# Editing an antibody against a tetratricopeptide repeat protein

The target is a tetratricopeptide repeat protein from the spotted fever group, possibly just one domain of it: MNDYKAHLNKGLTLEKLGKYDLSLESYNKALELEPNDFETQAQIQALDMQKAKIVIIYYDYYNVHINLVIIIIIYTL

The starting binder is an antibody Fv, made of heavy-chain and light-chain variable domains: VH: EVQLVESGGGLVQPGGSLRLSCAASGFDIDDRSIHWVRQAPGKGLEWVAAINPYFERIYYADSVKGRFTISADTSKNTAYLQMNSLRAEDTAVYYCSRGPGSDGNGVWGQGTLVTVSS VL: DIQMTQSPSSLSASVGDRVTITCRASQDINNFLAWYQQKPGKAPKLLIYSADKLESGVPSRFSGSRSGTDFTLTISSLQPEDFATYYCQQLYWYPLTFGQGTKVEIK

In silico complex, binder last:
């Protein structure tokens, strides 16, 4: 029980620090101790959604940067 | 004794708003997610929204996203469902529920009726 | 989204009958499945959690089982108080979807 809650709290702390792989490891450890715990499963889903948002933001940033560079090149010719 | 008591249902015109309350007793609403589930007359159960105040997680069904807002006031041990831009298809009995944990112990309130009609 | 396909939609049975209701998940949900009973005008009541675990206070004639993505609720000997509508719900991944329900009626 104490190890279960410790892993959950560690997972949440690591997630807030942006250390998503370590956070997932901690949530998975909690799920090993309480395999049928929906609340822990829900945190794993939430973490996957955060990872997906980061990928989308990076893709959008990269596309904006490429387009801006092209525009600058065109206008400096 | 773990209890959930819904309130705030009533008759409202399309486009109107209502706020539902789910008062919890016998446990802290920080401890497990609180869910809203609705049932249209003669129909099945439809999951609507969930909040976990400790993990700061909020989720909505697509049918209500952008119109409904779930929240919690942990000092009052109460969850809320703010329903805006109501439509006839939102007519239902609205239940709040604490879903089962690893030990089971899932709990439902008695429900509150929301009728959206001209 | 995970779809839960529940069957049959209704059935008629006599007291003492063995009743079987099934739910199929559209993808793997591990054991994150609950069964509920609902009587007219009442809130749903939890029967089974984690696919096969009996909720405290629920009679032992109720049981749950899993085979892959197929889940079964069994009532071994139907009693008069068991005439109700039964729902499954997956608790694996939001949104937490329900089956369509199975109405168990007196024959």
């Amino acid at each position: 029980m104490n190890d279960y809650k410790a892993h959950l709290n560690k997972g949440l702390t690591l997630e807030k620090l942006g250390k998503y792989d370590l956070s997932l490891e901690s949530y998975n450890k909690a799920l090993e101790l309480e395999p049928n715990d929906f609340e822990t499963q829900a945190q794993i889903q939430a973490l996957d959604m955060q990872k997906a948002k980061i990928v989308i933001i990076y893709y959008d940033y990269y596309n904006v940067h490429i387009n801006l560079v092209i525009i600058i090149i065109i206008y400096t010719l | 004794e773990v209890q959930l008591v819904e309130s705030g249902g009533g008759l409202v015109q399309p486009g109107g708003s209502l706020r539902l309350s789910c008062a919890a007793s016998g446990f802290d609403i920080d401890d497990r997610s609180i869910h809203w589930v609705r049932q249209a007359p003669g129909k099945g159960l439809e999951w609507v929204a969930a909040i976990n105040p400790y993990f700061e997680r909020i989720y909505y069904a697509d049918s209500v996203k952008g119109r409904f807002t779930i929240s919690a006031d942990t000092s009052k041990n109460t969850a809320y469902l703010q329903m805006n831009s109501l439509r006839a298809e939102d007519t239902a009995v609205y239940y709040c529920s604490r879903g089962p944990g690893s030990d089971g112990n899932g709990v439902w309130g008695q429900g509150t009726l929301v009728t959206v009609s001209s | 989204d995970i779809q839960m396909t529940q069957s049959p939609s209704s059935l008629s049975a006599s007291v003492g009958d063995r009743v079987t209701i099934t739910c199929r998940a559209s993808q793997d949900i591990n054991n994150f499945l609950a069964w509920y009973q609902q009587k007219p005008g009442k809130a749903p009541k939890l029967l089974i959690y984690s696919a096969d675990k009996l909720e405290s206070g629920v009679p032992s004639r109720f049981s749950g089982s899993r085979s892959g993505t197929d889940f079964t609720l069994t009532i071994s000997s139907l009693q008069p108080e068991d005439f109700a509508t039964y729902y499954c719900q997956q608790l694996y991944w939001y949104p937490l979807t329900f089956g369509q329900g199975t109405k168990v009626e007196i024959k």

Residues are numbered sequentially along each chain, so the numbers may differ from standard antibody schemes. Every structure and binding effect here is a computational prediction, with no experimental measurement behind it.

The site is mostly helical, with a loop running from target Glu34 to Asp37. In the starting model, heavy-chain CDR-H2 lies across target Leu8, Asn9, Leu12 and Glu15 and reaches over to Glu39 and Gln43. CDR-H3 meets the loop, while the light chain gathers around target Asn36, Phe38, Gln41 and Gln45. Each mutant is made from the running best and compared with it.

## Heavy-chain Tyr54→Trp

With Tyr54→Trp in CDR-H2, computed binding goes down. The original tyrosine hydrogen-bonds to target Asn9 and rests against Leu12. Tryptophan is bulkier and puts its polar group in a different place, so it may fit this helical surface poorly. The mutant cannot be placed reliably on the target, which leaves that explanation tentative.

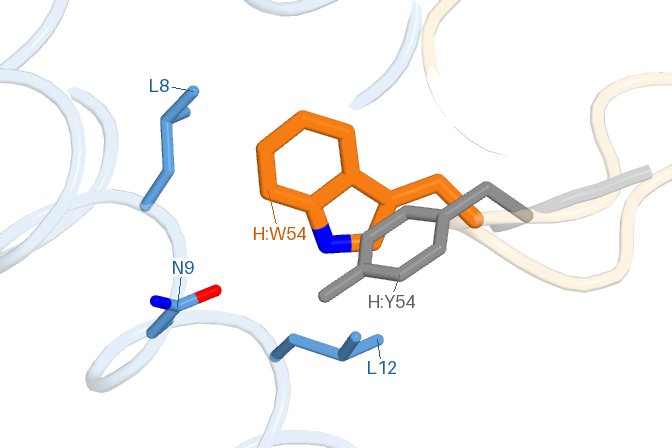
Heavy-chain Tyr54→Trp near target Leu8, Asn9 and Leu12, with the old side chain in gray, the new one in orange and target residues in blue. These views use one predicted model apiece and draw its polar contacts as dashes; some don't hold up in repeat predictions, and the text doesn't count them.

## Heavy-chain Tyr59→Asp

Tyr59→Asp, also in CDR-H2, leaves computed binding about where it was. The tyrosine only grazes target Ala42, Ala46 and Met49, and the aspartate makes no lasting contact.

Nearby, heavy-chain Glu56 gains a salt bridge to target Lys16, while heavy-chain Arg57 loses its links to Glu15 and Gln43. These and other shifts may roughly cancel. The starting design remains the running best.

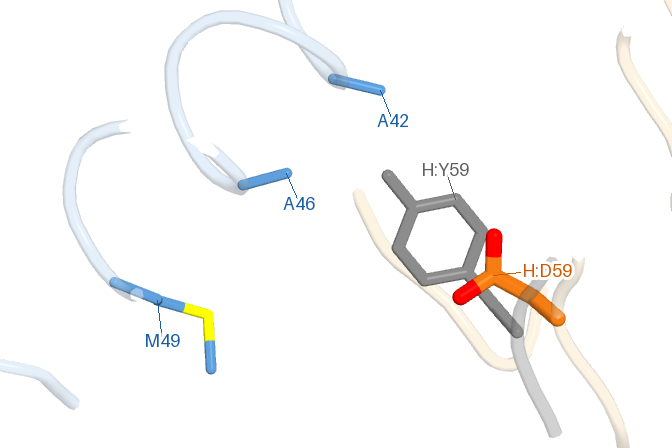
Heavy-chain Tyr59→Asp with target Ala42, Ala46 and Met49.

## Heavy-chain Asn52→Lys

Asn52→Lys is predicted to impair binding severely. This CDR-H2 asparagine hydrogen-bonds to target Glu39, which is also held by the backbone and side chain of heavy-chain Ser33.

A lysine facing a glutamate sounds attractive, but the model finds no dependable arrangement for this mutant. A likely reading is that the spot needs a short hydrogen-bond donor, and that complementary charge cannot make up for excess length.

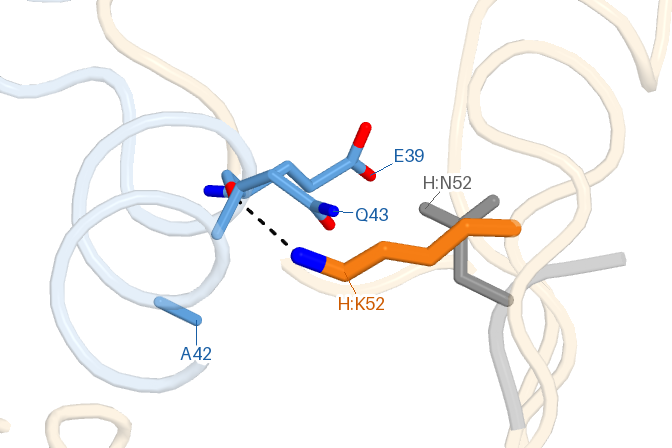
Heavy-chain Asn52→Lys with target Glu39, Ala42 and Gln43.

## Heavy-chain Arg57→Tyr

The modelled interaction gets weaker with Arg57→Tyr. From CDR-H2, the arginine forms a salt bridge with target Glu15, hydrogen-bonds to Gln43 and lies against Ala46. Tyrosine can donate a hydrogen bond, but it has neither the positive charge nor the flexible reach. That is a plausible cause, though the mutant's position is too uncertain to show what contacts survive.

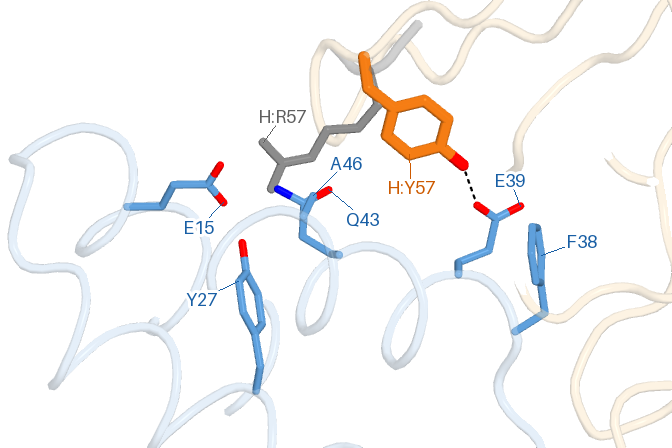
Heavy-chain Arg57→Tyr among target residues including Glu15, Gln43 and Ala46.

## Heavy-chain Phe55→Ile

Computed binding drops when Phe55→Ile is made in CDR-H2. The phenylalanine sits against target Leu8, Leu12 and Gln43, spanning neighbouring helices. Isoleucine is still hydrophobic, but it is shorter and branches close to the backbone, so it may not cover the same surface. No trustworthy model of this complex emerges to check the idea.

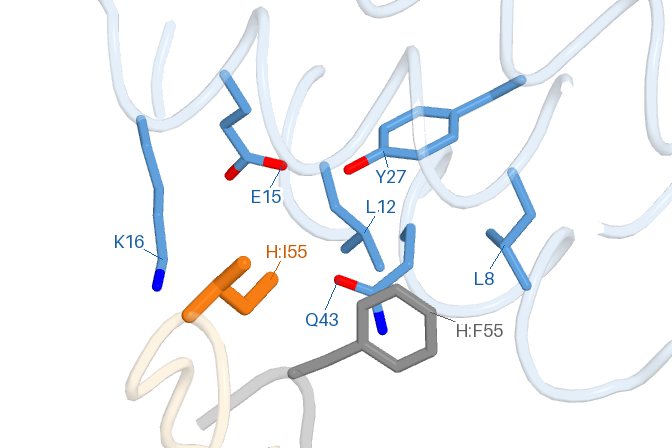
Heavy-chain Phe55→Ile among target residues including Leu8, Leu12, Tyr27 and Gln43.

## Heavy-chain Tyr54→Ser

Tyr54→Ser makes little difference to computed binding. Serine gives up the hydrogen bond to target Asn9 and only brushes Leu12. Elsewhere, heavy-chain Phe55 picks up target Tyr27, and the backbone of light-chain Tyr92 gains hydrogen bonds to Gln41 and Gln45, while other CDR-L3 contacts fade.

Together with the tryptophan result, this suggests that position 54 tolerates losing its ring better than enlarging it. The running best keeps tyrosine.

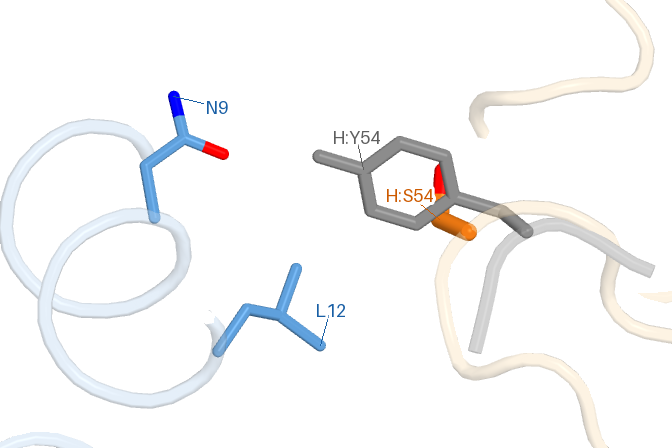
Heavy-chain Tyr54→Ser with target Asn9 and Leu12.

## Light-chain Leu96→Trp

The modelled interaction holds roughly steady with Leu96→Trp in CDR-L3. Both side chains lean on target Phe38. With tryptophan present, light-chain Tyr94 loses its own contact with that ring, so the added bulk may simply replace a neighbour's contribution. The edit is not carried forward.

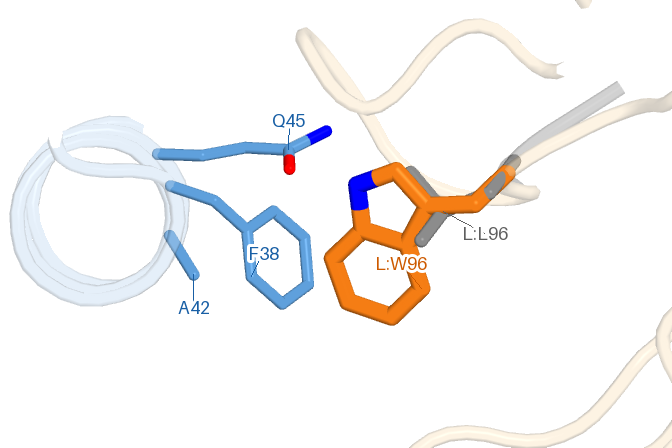
Light-chain Leu96→Trp with target Phe38, Ala42 and Gln45.

## Light-chain Tyr94→Thr

Tyr94→Thr sends computed binding down. In the starting design, this CDR-L3 tyrosine lies against target Phe38 and Gln45, and its backbone hydrogen-bonds to Gln45. Threonine could in principle keep a backbone bond, but it cannot offer the ring's broad surface. The mutant's placement is unreliable, so the importance of the ring is an inference.

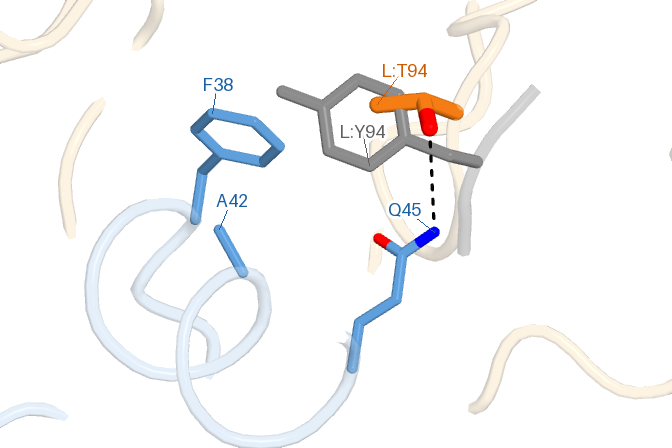
Light-chain Tyr94→Thr with target Phe38, Ala42 and Gln45.

## Light-chain Phe32→Tyr

Phe32→Tyr in CDR-L1 is predicted to improve binding. The phenylalanine nestles among target Asn36, Asp37, Phe38 and Gln41. Tyrosine keeps these contacts apart from Asp37 and adds a hydrogen bond to the backbone of target Pro35.

Loops often leave backbone carbonyls exposed, and the added hydroxyl probably takes advantage of one while the ring stays in place. Other contacts shift too: heavy-chain Phe55 trades target Leu12 for Tyr27 and Glu39, and light-chain Tyr94 loses its backbone bond to Gln45. This mutant becomes the running best.

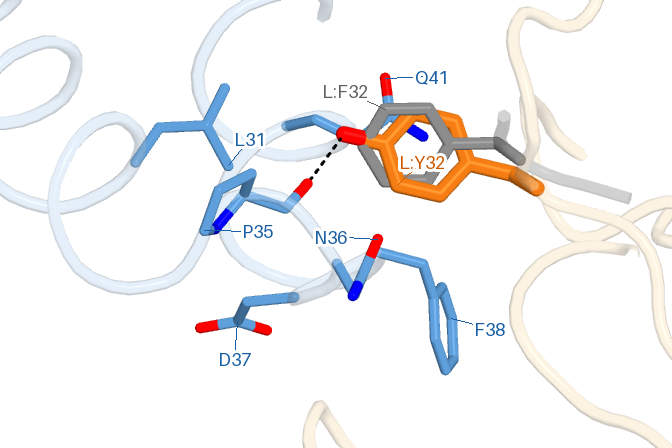
Light-chain Phe32→Tyr among target residues including Pro35, Asn36, Phe38 and Gln41.

## Light-chain Trp93→Val

With Trp93→Val in CDR-L3, the modelled interaction gets weaker. In the running best, the tryptophan spreads over target Ala42, Gln45, Ala46 and Met49. Small alanines leave room on a helix face for a large, flat ring, whereas valine manages only a glancing contact with Gln45.

Light-chain Tyr92 also loses its backbone hydrogen bonds to target Gln41 and Gln45. The tryptophan may therefore both cover the helix and help seat its own loop.

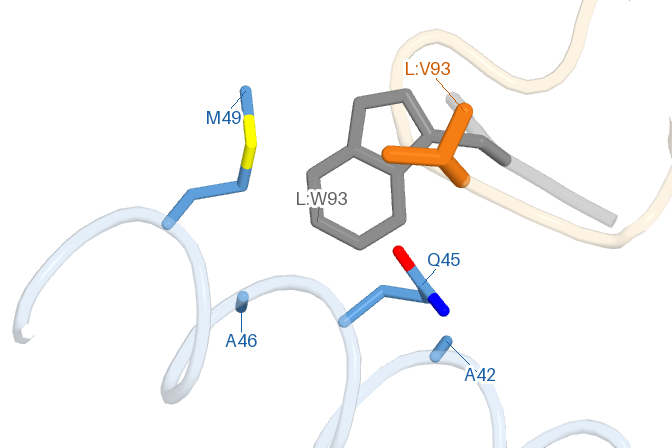
Light-chain Trp93→Val with target Ala42, Gln45, Ala46 and Met49.

## Heavy-chain Pro53→Leu

Computed binding goes up with Pro53→Leu. Neither residue makes a sustained contact with the target, so the contacts do not explain the gain. Removing proline's backbone constraint might help CDR-H2 settle, but that is speculation. Heavy-chain Leu53 joins light-chain Tyr32 in the running best.

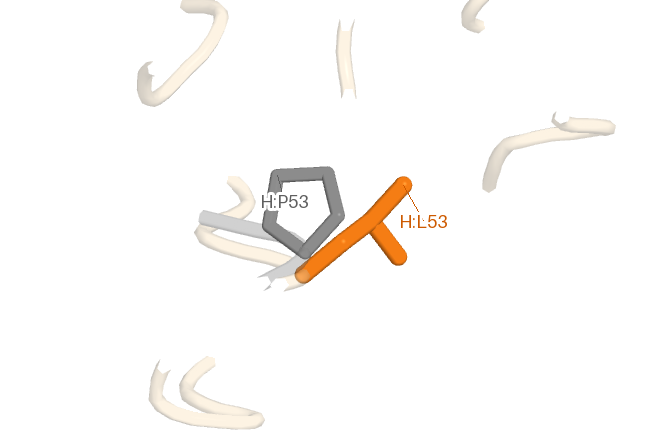
Heavy-chain Pro53→Leu, with no target residue near enough to draw.

## Light-chain Asn30→Ser

Asn30→Ser has no clear effect on computed binding. This CDR-L1 position stays out of regular contact with the target either way, and one small polar residue seems to serve as well as another. The asparagine stays.

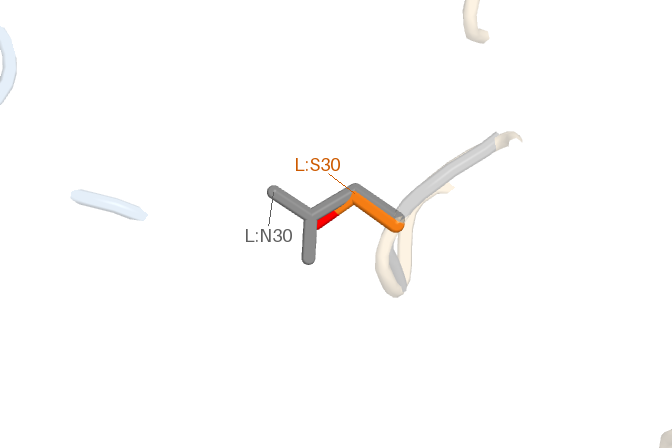
Light-chain Asn30→Ser, with no target residue in drawing range.

## Heavy-chain Asp103→Ser

After Asp103→Ser in CDR-H3, the modelled interaction is essentially unchanged. Removing a negative charge might seem helpful when the loop it faces carries target Glu34 and Asp37. However, neither the aspartate nor the serine engages the target consistently, and the edit is not kept.

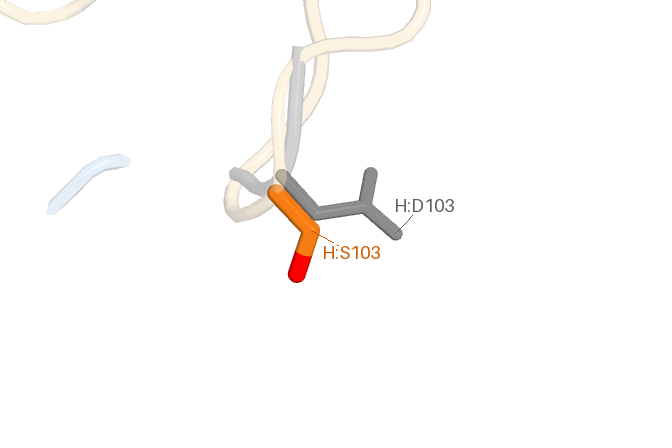
Heavy-chain Asp103→Ser, with no target residue close enough to show.

## Heavy-chain Tyr59→Leu

Computed binding falls sharply with Tyr59→Leu. The tyrosine now just skims target Ala46, and the leucine makes only faint contact with target Leu77. Farther away, heavy-chain Ser102 loses contacts with target Glu34 and the Asp37 backbone, and light-chain Leu91 loses its backbone hydrogen bond to Gln41.

The local contacts do not account for so large a drop. Aspartate was tolerated here, albeit in the starting design, so a simple need for tyrosine does not fit either. Leucine may disturb how the antibody sits as a whole.

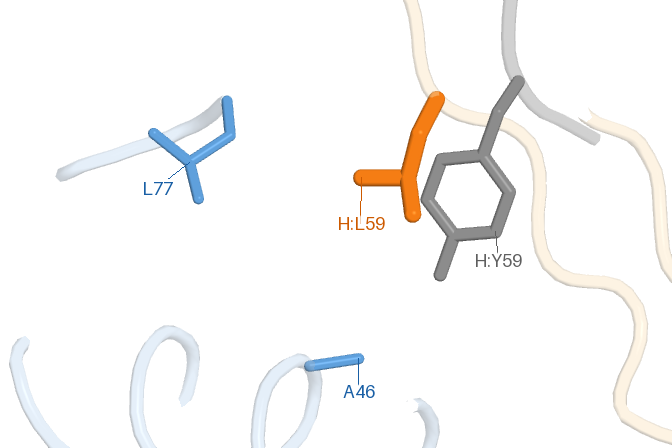
Heavy-chain Tyr59→Leu with target Ala46 and Leu77.

## Heavy-chain Gly99→Pro

The modelled interaction gets stronger with Gly99→Pro in CDR-H3. Glycine, lacking a side chain, hardly reaches target Phe38, while proline sits firmly against it. Proline's ring is a good partner for an aromatic face, and it may also stiffen the loop. The edit is carried into the running best alongside light-chain Tyr32 and heavy-chain Leu53.

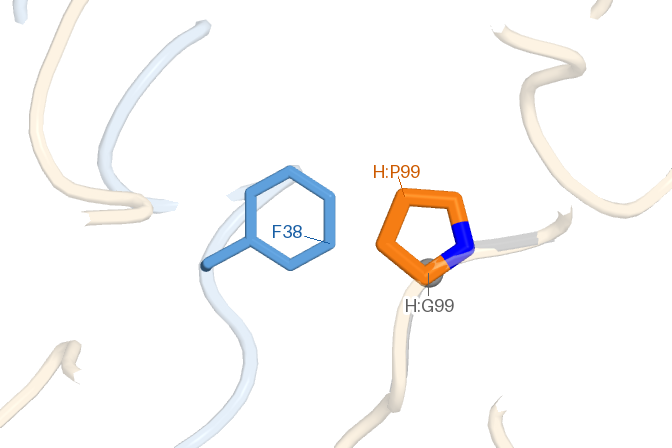
Heavy-chain Gly99→Pro with target Phe38.

## Light-chain Ser50→Met

Ser50→Met in CDR-L2 is predicted to impair binding. Both residues touch target Asn36, and light-chain Lys53 joins that contact in the mutant. However, light-chain Asn31 loses its hydrogen bond to Asn36, light-chain Tyr32 loses contact with the same residue, and heavy-chain Ser102 lets go of the target Asp37 backbone. The longer, nonpolar methionine appears to crowd a polar network around the target loop.

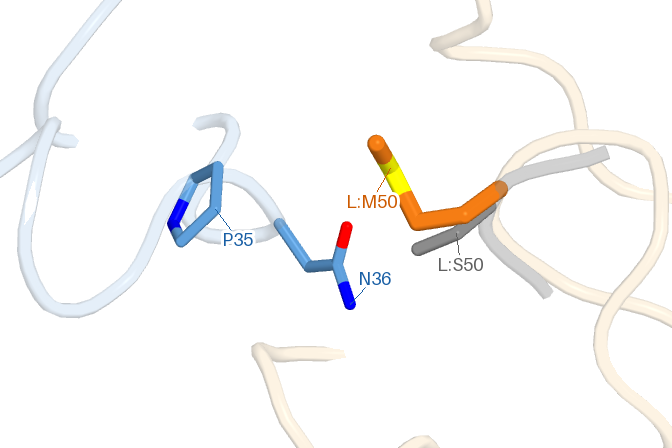
Light-chain Ser50→Met with target Pro35 and Asn36.

## Heavy-chain Phe55→Thr

Phe55→Thr makes the modelled interaction much weaker. In the running best, the phenylalanine is lodged against target Tyr27, Glu39, Thr40 and Gln43. Threonine gives up all of these and contacts Leu12 instead. Heavy-chain Tyr54 also loses its hydrogen bond to the target Asn9 backbone, and light-chain Leu91 its bond to Gln41.

Both isoleucine and threonine lower computed binding here, which suggests that a short, branched side chain cannot fill the space the ring occupies.

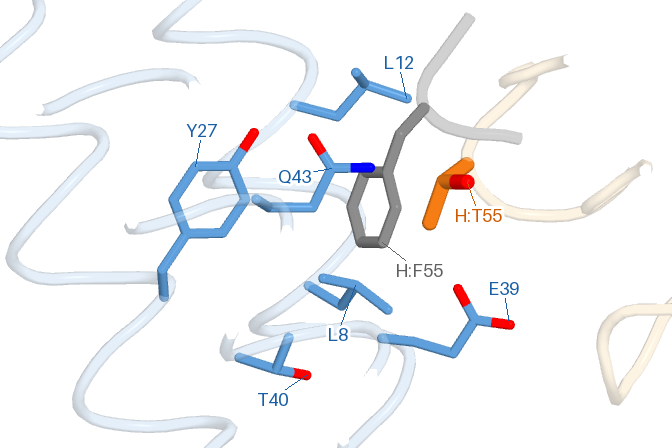
Heavy-chain Phe55→Thr among target residues including Leu12, Tyr27, Glu39, Thr40 and Gln43.

## The final design

The best design overall combines light-chain Phe32→Tyr + heavy-chain Pro53→Leu + heavy-chain Gly99→Pro. Its predicted binding is far stronger than that of the start, and its interface is modelled with confidence.

The final sequence is: VH: EVQLVESGGGLVQPGGSLRLSCAASGFDIDDRSIHWVRQAPGKGLEWVAAINLYFERIYYADSVKGRFTISADTSKNTAYLQMNSLRAEDTAVYYCSRPPGSDGNGVWGQGTLVTVSS VL: DIQMTQSPSSLSASVGDRVTITCRASQDINNYLAWYQQKPGKAPKLLIYSADKLESGVPSRFSGSRSGTDFTLTISSLQPEDFATYYCQQLYWYPLTFGQGTKVEIK

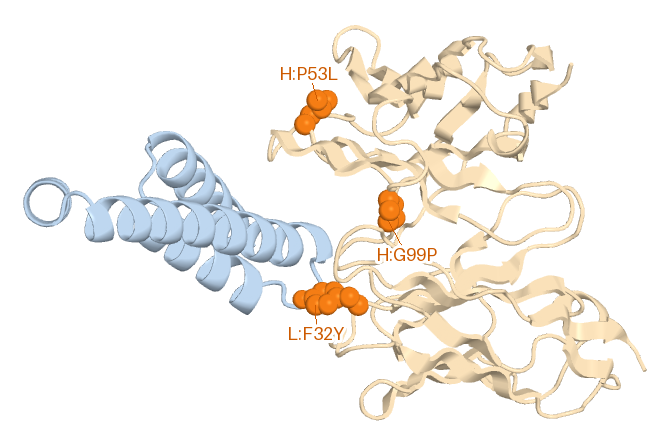
The final complex, with the target in pale blue, the binder in pale orange and the side chains that differ from the start as orange spheres.

## What this target wants from a binder

On the heavy-chain side, the predictions favor short hydrogen-bond donors, Ser33 and Asn52, at target Glu39, and an aromatic ring at position 55 against target Tyr27, Thr40 and Gln43. Heavy-chain Arg57 supplies a long, positive side chain for target Glu15, and in the final model heavy-chain Glu56 pairs with target Lys16. Leucine is preferred to proline at heavy-chain 53, for reasons the contacts do not reveal.

Around target Phe38 and the preceding loop, they favor close-fitting rings and well-placed polar groups. Heavy-chain Pro99 meets Phe38, and light-chain Tyr32 does so while bonding to the Pro35 backbone. Small residues such as light-chain Ser50 and heavy-chain Ser102 suit the loop itself. Along the helix, light-chain Trp93 covers target Ala42, Gln45, Ala46 and Met49. Tyrosine also fares better than threonine at light-chain 94, though it is not among the final model's main contacts.

The predictions argue against shrinking heavy-chain Phe55 or light-chain Trp93, and against swapping heavy-chain Arg57 for tyrosine. They also disfavor bulkier residues at heavy-chain 52 and 54 or light-chain 50, as well as leucine at heavy-chain 59.